The starting design was a 63-residue minibinder that laid two helices against its target, a YbaK/EbsC family protein from Weissella confusa. All structures and binding effects described here were inferred by computation, not observed in experiments.

Target sequence: MIAGYAGTRTKTLLLNNSNKTEYYLVVMSDNVRLDLKKFQSTVQSTRLSMASPERLKIKLGVTPGSVSIFGLLNNVDHDVHVYFDEQIVSTETLVFHPNDNTQTWFIKTGDVMKFVQEMGFEPNVVAL

Starting binder: MEESRPVRIFKRFLKVYGLEDVEIKPPSDNSKYLEVSYKGKTYRVPDNDLDVILFVFQLLREQ

Here is the predicted structure of the unmutated complex.
Amino acid sequence: MIAGYAGTRTKTLLLNNSNKTEYYLVVMSDNVRLDLKKFQSTVQSTRLSMASPERLKIKLGVTPGSVSIFGLLNNVDHDVHVYFDEQIVSTETLVFHPNDNTQTWFIKTGDVMKFVQEMGFEPNVVAL
Amino acid sequence: MEESRPVRIFKRFLKVYGLEDVEIKPPSDNSKYLEVSYKGKTYRVPDNDLDVILFVFQLLREQ
């Protein structure tokens, strides 16, 4: 547990549309469930579903349980659209577990946004 | 030959975040670790993309 630190625990999900032409990487609070229909409306997408382990490996070079924004280093097709829940962006520090649950990383929110931008992606902020 | 991808990524993000005086020694003798020196301390950083990025954030946190 993260004793003595003020950071927002996050989780990261990869979604795809049915024909797998569009991908959405969603970073949000660990303890909130994604409202999939609301998100579909927000991004004006057709039906979305959780990406399969095969898609995770192809698009981000990760396995289930290790999904993170750092997988963007492997997104060669540049077809992943990045979204952050506005509720976590308002906090100073985000907490990630990029190697399963064996490591915990505290990263300033601004540094996370800068990483996404430096990799050439737009860090979209929306109400989830 | 050429610098490994993890070393290129490491140097790129050191610059992005304004971290100066970081010395990186490439792996020796098939080691899977980079030897990194910063402000009088020496670190062993796994030679892969994820760990070098996380190490940049570690240095930022320690400032």
């Amino acid at each position: 547990m993260i004793a003595g630190y003020a950071g927002t625990r996050t989780k990261t999900l990869l979604l795809n549309n049915s024909n797998k032409t569009e991908y959405y990487l969603v970073v949000m609070s660990d303890n909130v469930r994604l409202d999939l229909k609301k998100f579909q409306s927000t991004v004006q997408s057709t039906r979305l579903s959780m990406a399969s382990p095969e898609r995770l490996k192809i698009k981000l070079g990760v396995t289930p349980g290790s999904v993170s924004i750092f997988g963007l280093l492997n997104n060669v097709d540049h077809d992943v659209h990045v979204y952050f829940d506005e509720q976590i962006v308002s906090t100073e520090t985000l907490v990630f577990h990029p190697n399963d649950n064996t490591q915990t990383w505290f990263i300033k929110t601004g540094d996370v946004m800068k990483f996404v931008q430096e990799m050439g992606f737009e860090p979209n902020v929306v109400a989830l | 030959m050429e610098e490994s991808r993890p070393v290129r990524i490491f140097k790129r993000f050191l610059k992005v975040y304004g971290l100066e005086d970081v010395e990186i020694k490439p792996p020796s003798d098939n080691s899977k670790y980079l030897e990194v020196s910063y402000k009088g301390k020496t670190y062993r950083v796994p030679d892969n993309d994820l760990d070098v990025i996380l190490f940049v954030f570690q240095l930022l946190r320690e400032q």

The binder's first helix ran along the target helix bearing Asp111, Lys114, Phe115, Glu118 and Met119. Its second helix covered a hydrophobic patch formed by target Phe70, Pro98, Trp105 and Ile107.

## Variant 1: R12N + Q58S

Binder Arg12 formed a salt bridge with target Glu118 and hydrogen-bonded to its backbone, while binder Gln58 rested on target Trp105. Shortening both was predicted to diminish binding sharply, and no reliable pose emerged. Losing the charge pair may have mattered, although neither change was tested alone.

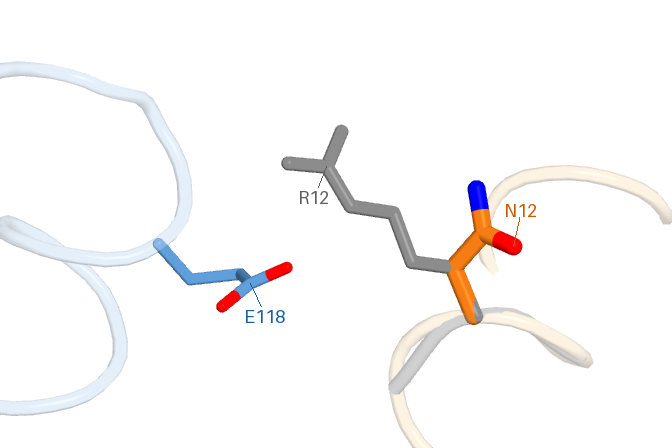
R12N beside target Glu118, overlaid on the earlier pose, with the old side chain gray, the new one orange and the target blue. Dashes in these pictures mark polar contacts in a single prediction; the discussion ignores those that don't recur across predictions.

## Variant 2: R12A + L60F

Alanine replaced Arg12, the partner of target Glu118, and phenylalanine replaced binder Leu60, which grazed target Asp111. This was a far poorer predicted binder, with no dependable placement. Arginine's removal was again a plausible cause, though the added ring could also have interfered.

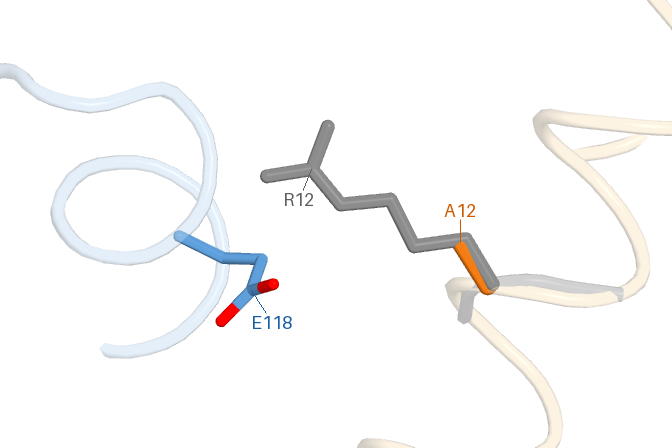
R12A near target Glu118, overlaid on the earlier pose.

## Variant 3: V16A + D49K

Binder Val16 lay against target Lys114 and Glu118, while binder Asp49 only brushed target Leu73 and Asn74. With alanine and lysine in their places, the variant was expected to be a stronger binder and became the current lead.

Lys49 leaned on target Leu73 and hydrogen-bonded to its backbone and to Asn74. Binder Ile53 also reached Leu73, while binder Arg5 lost its bond there. Ala16 kept the Glu118 contact and a backbone hydrogen bond to Lys114. Lysine's longer reach offered a likely explanation, but the smaller alanine may have contributed.

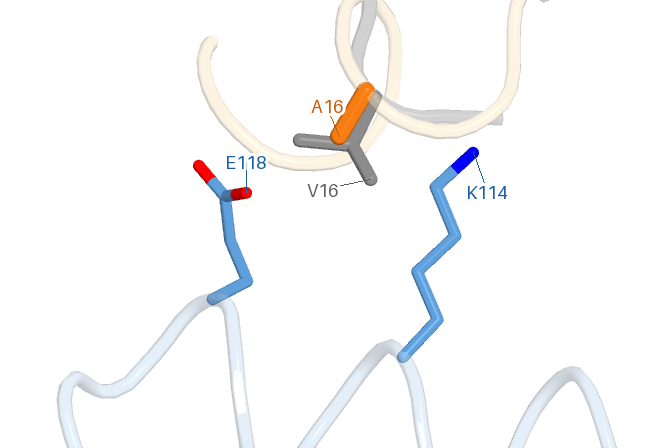
V16A with target Lys114 and Glu118.

## Variant 4: R12L + F13Y + A16M + I53V

Binder Arg12, Phe13 and Ala16 all met target Glu118, with Phe13 also touching Phe115 and Met119. Binder Ile53 sat among target Phe70, Leu73 and Phe115. Changing all four gave a much poorer predicted binder that could not be placed with confidence. The lost salt bridge and altered hydrophobic fit were both suspects.

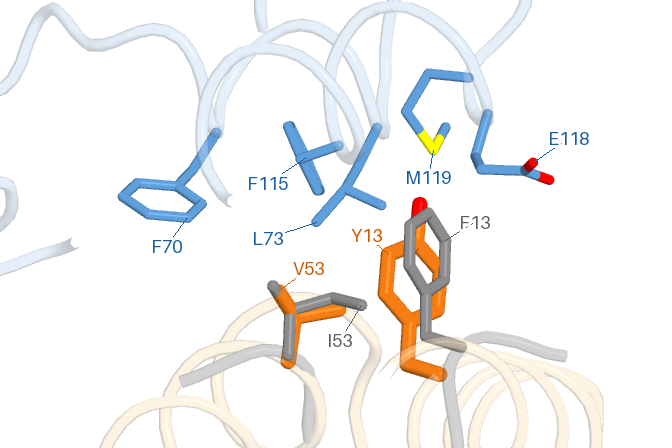
I53V + F13Y with target Phe70, Leu73, Phe115, Glu118 and Met119.

## Variant 5: A16R + K49R + L50F + L54M

Binder Ala16 adjoined target Lys114 and Glu118, and Lys49 engaged target Leu73 and Asn74. The binder's Leu50 and Leu54 both touched target Phe70, with Leu54 extending to Pro98 and Trp105. Together, the replacements were predicted to diminish binding greatly. No trustworthy pose remained, perhaps because longer or bulkier side chains crowded the interface.

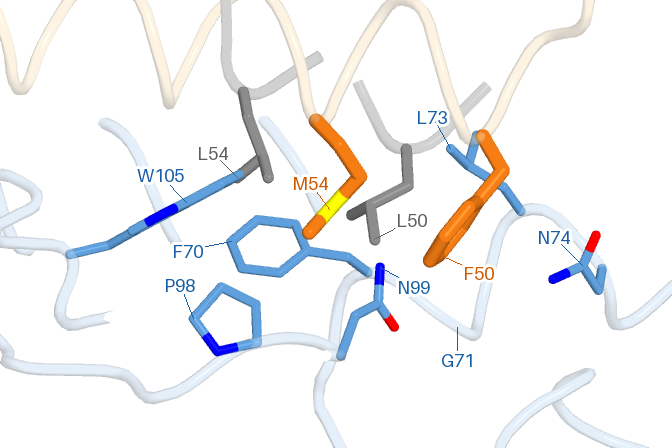
L50F + L54M among target residues including Phe70, Pro98 and Trp105.

## Variant 6: F13Y + A16T

This variant added a hydroxyl to binder Phe13, which contacted target Phe115, Glu118 and Met119, and put threonine at position 16, beside target Lys114. It was expected to be a far weaker binder, and its pose was uncertain. A hydroxyl is costly to bury and threonine suits helices less well than alanine, so either change could have been responsible.

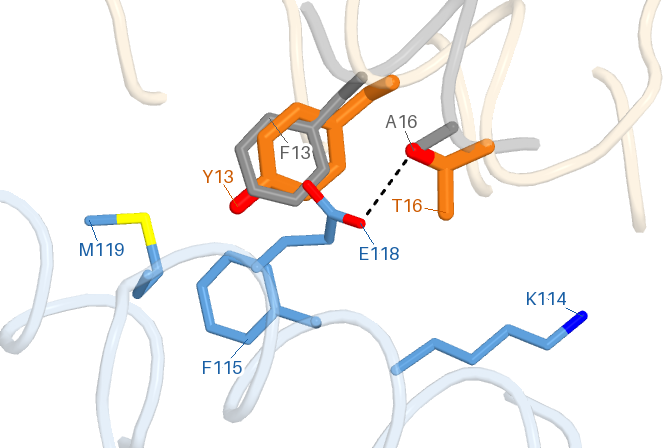
F13Y + A16T with target Lys114, Phe115, Glu118 and Met119.

## Variant 7: Y17R + K49Q

Binder Tyr17 lay against target Asp111 and Lys114 and hydrogen-bonded to the backbones of Asp111 and Phe115. Binder Lys49 bonded to target Leu73 and Asn74. Substituting arginine and glutamine made a much poorer predicted binder.

Arg17 formed a salt bridge with Asp111, Gln49 lost the Leu73 backbone bond, and binder Ala16 lost its contacts. The new charge pair, even with extra packing elsewhere, apparently could not make up for these losses.

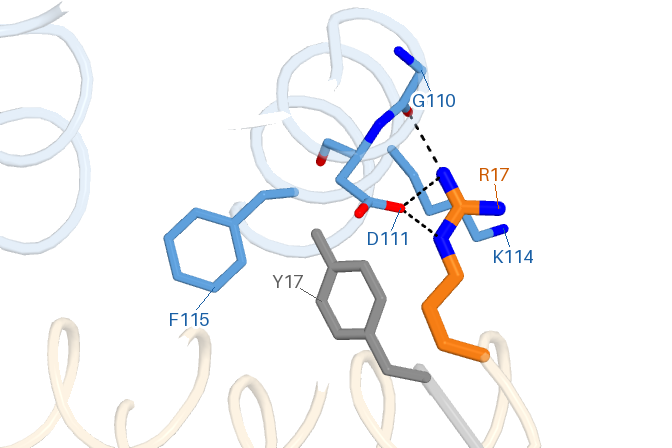
Y17R with target Gly110, Asp111, Lys114 and Phe115.

## Variant 8: K49W + R61E

Tryptophan replaced binder Lys49 at target Leu73 and Asn74, and glutamate replaced binder Arg61, which rested on target Trp105. The pair was predicted to diminish binding.

Trp49 spread across target Val62, Phe70, Gly71 and Leu73 but made neither of lysine's hydrogen bonds. Glu61 merely skimmed target Phe106. Broader packing seemingly did not repay the loss of those bonds and of the Trp105 contact.

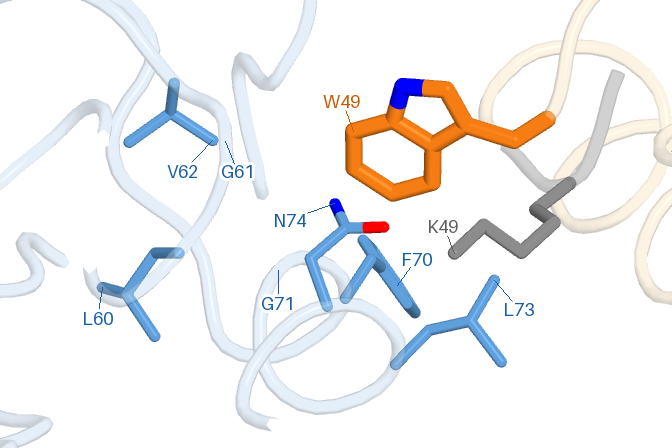
K49W among target residues including Val62, Phe70, Gly71, Leu73 and Asn74.

## Variant 9: I53K + L54Q

Between them, binder Ile53 and Leu54 covered target Phe70, Leu73, Pro98, Trp105 and Phe115. With lysine and glutamine there, the design was expected to be a much weaker binder and lacked a reliable pose. Charged and polar groups give up water when buried, and this oily surface probably offered little in return.

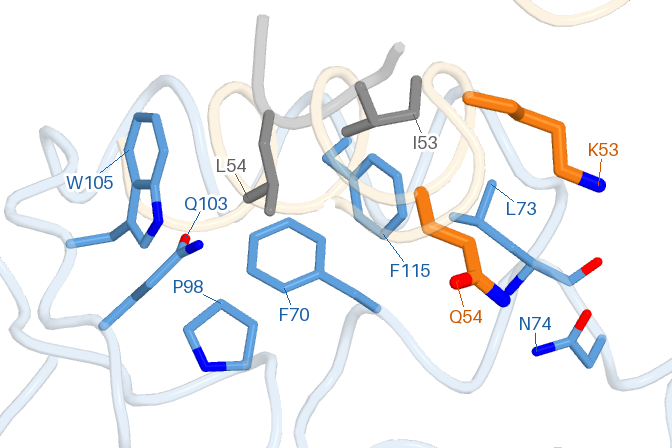
I53K + L54Q overlaid on the earlier pose, near target Phe70, Leu73, Pro98, Trp105 and Phe115.

## Variant 10: F13K + K49P

Lysine took the place of binder Phe13 against target Phe115, Glu118 and Met119, while proline displaced Lys49 from target Leu73 and Asn74. The result was a far poorer predicted binder with no convincing placement. A charge in a hydrophobic site was one likely problem, and proline's inability to donate hydrogen bonds was another.

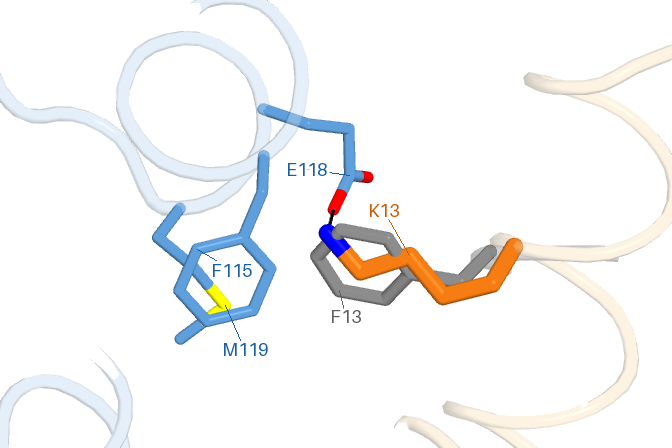
F13K with target Phe115, Glu118 and Met119.

## Variant 11: R12Y + F13V

Binder Arg12 paired with target Glu118, and neighboring Phe13 touched that residue along with Phe115 and Met119. Exchanging them for tyrosine and valine was predicted to diminish binding steeply.

Tyr12 found target Met119, but the salt bridge was gone, and Val13 made no consistent contact. Valine was probably too short to fill the ring's place.

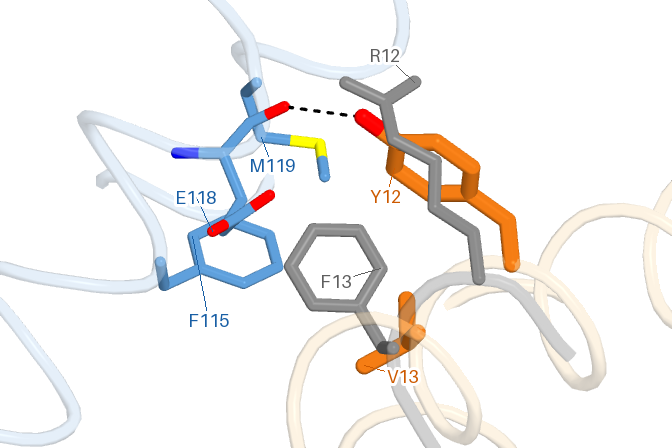
R12Y + F13V with target Phe115, Glu118 and Met119.

## Variant 12: F13M + Y33M + E35D + I53L

Binder Phe13 faced target Phe115, Glu118 and Met119, and Ile53 faced target Phe70, Leu73 and Phe115. Tyr33 and Glu35, on a binder strand, had no lasting target contact. The four changes were predicted to boost binding, and all were carried forward in the current lead.

Met13 held Phe115 and Glu118, Leu53 kept isoleucine's partners, and the strand positions stayed uninvolved. Binder Ile9 regained target Leu73, while binder Leu54 lost Phe70. These contacts did not clearly explain the gain, though methionine and leucine are both hydrophobic and favor helices.

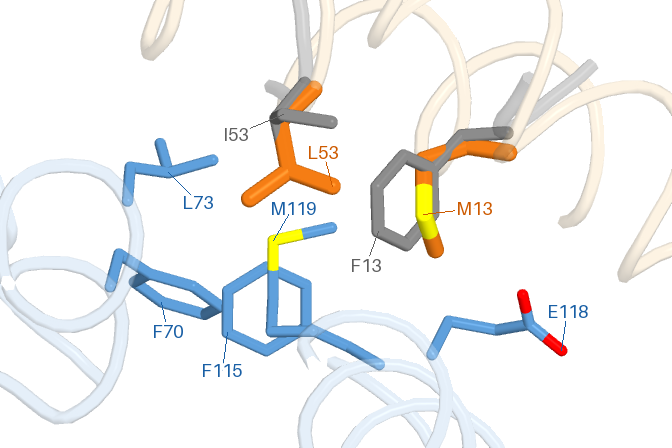
I53L + F13M with target Phe70, Leu73, Phe115, Glu118 and Met119.

## Variant 13: A16E + Q58Y + L60Y + R61L

In the current lead, Ala16 touched target Lys114 and Glu118, and Gln58 touched target Trp105. Binder Leu60 and Arg61 grazed target Asp111 and Phe106, respectively. Replacing all four produced a much poorer predicted binder whose pose was unresolved. Glu16 may have been repelled by Glu118, but the other changes could not be ruled out.

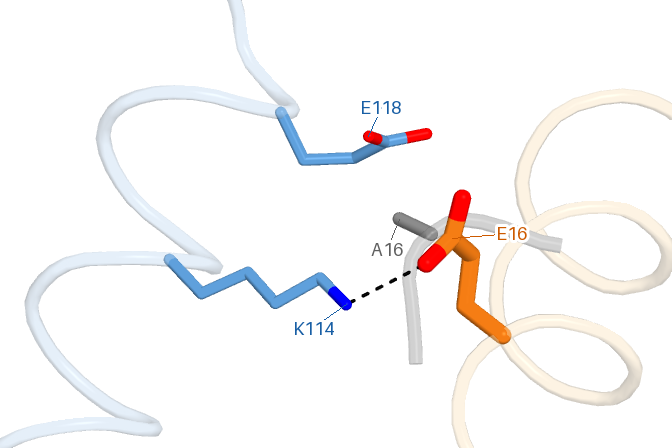
A16E with target Lys114 and Glu118.

## Variant 14: P6A + L54F

Binder Pro6 had no regular target partner, whereas Leu54 rested on target Pro98 and Trp105. Alanine and phenylalanine left predicted binding about the same, so neither was kept.

Phe54 touched Trp105, which binder Leu50, Leu53 and Phe57 now reached too. Contacts lost at target Phe70, Leu73 and Pro98 may have offset that gain.

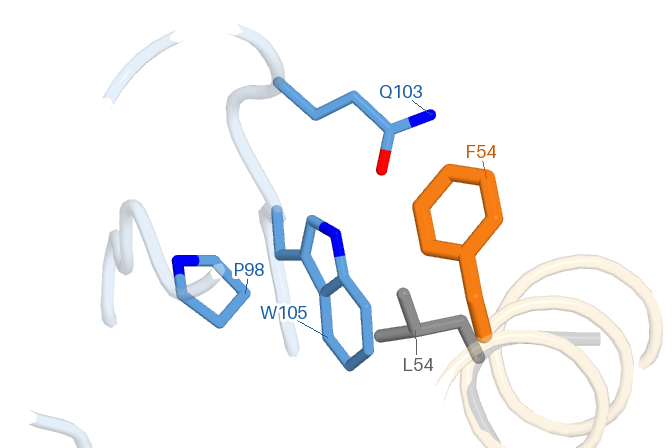
L54F with target Pro98, Gln103 and Trp105.

## Variant 15: R8K + L54F

Phenylalanine again replaced Leu54 over target Pro98 and Trp105, this time alongside lysine for binder Arg8, which made no stable target contact. The variant was a comparable predicted binder, and the current lead stood.

Phe54 kept both partners and binder Phe57 gained Trp105, but binder Leu50 left target Phe70 and Pro98. The ring appeared to be tolerated without adding much.

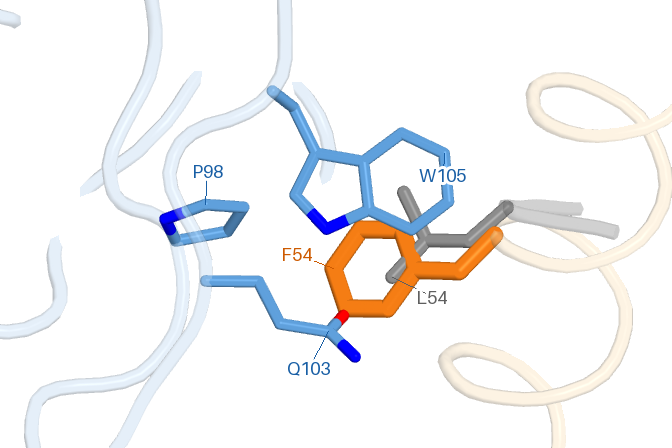
L54F in this variant, beside target Pro98, Gln103 and Trp105.

## Variant 16: K49N + L54E

Binder Lys49 hydrogen-bonded to target Leu73 and Asn74, and Leu54 covered target Pro98 and Trp105. The version with asparagine and glutamate was expected to be a weaker binder.

Asn49 still touched Leu73 but made neither bond, Glu54 kept only Trp105, and binder Tyr17 lost its bond to target Phe115. Shorter reach at 49 and a charge on the hydrophobic patch were both plausible causes.

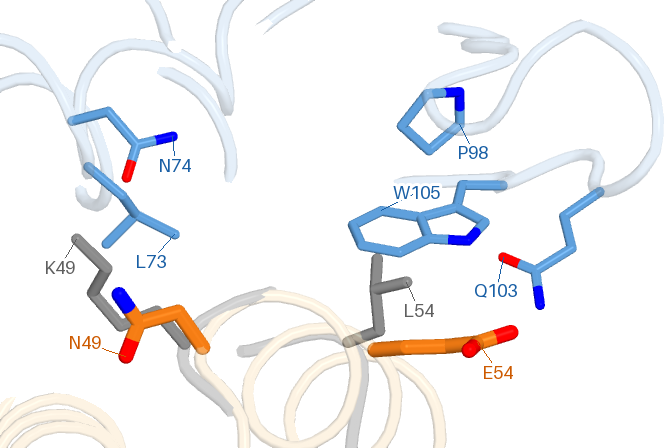
L54E + K49N with target Leu73, Asn74, Pro98, Gln103 and Trp105.

## The final design and what the target wanted

The best predicted binder was variant 12, which differed from the start by F13M + V16A + Y33M + E35D + D49K + I53L.

Final binder: MEESRPVRIFKRMLKAYGLEDVEIKPPSDNSKMLDVSYKGKTYRVPDNKLDVLLFVFQLLREQ

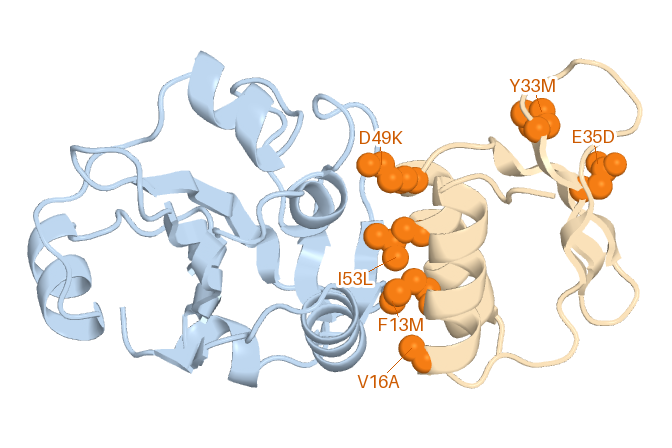
The final complex, with the target pale blue, the binder pale orange and side chains changed from the start as orange spheres.

The predictions favored a hydrophobic face on the binder's second helix, with Leu50, Leu53, Leu54 and Phe57 covering target Phe70, Leu73, Pro98, Trp105, Ile107 and Phe115. Position 54 also accepted phenylalanine. On the first helix, they favored methionine or phenylalanine at 13, against target Phe115, and a small nonpolar residue at 16.

Around that core, the preferred design had polar anchors: Arg12 paired with target Glu118, Tyr17 bonded to the target backbone at Asp111 and Phe115, and Lys49 reached target Leu73 and Asn74.

The predictions argued against replacing those anchors, putting charged or polar residues at binder positions 53 and 54, using tyrosine, lysine or valine at 13, or making 16 long or polar. Because every variant combined changes, these preferences were patterns across designs rather than isolated effects.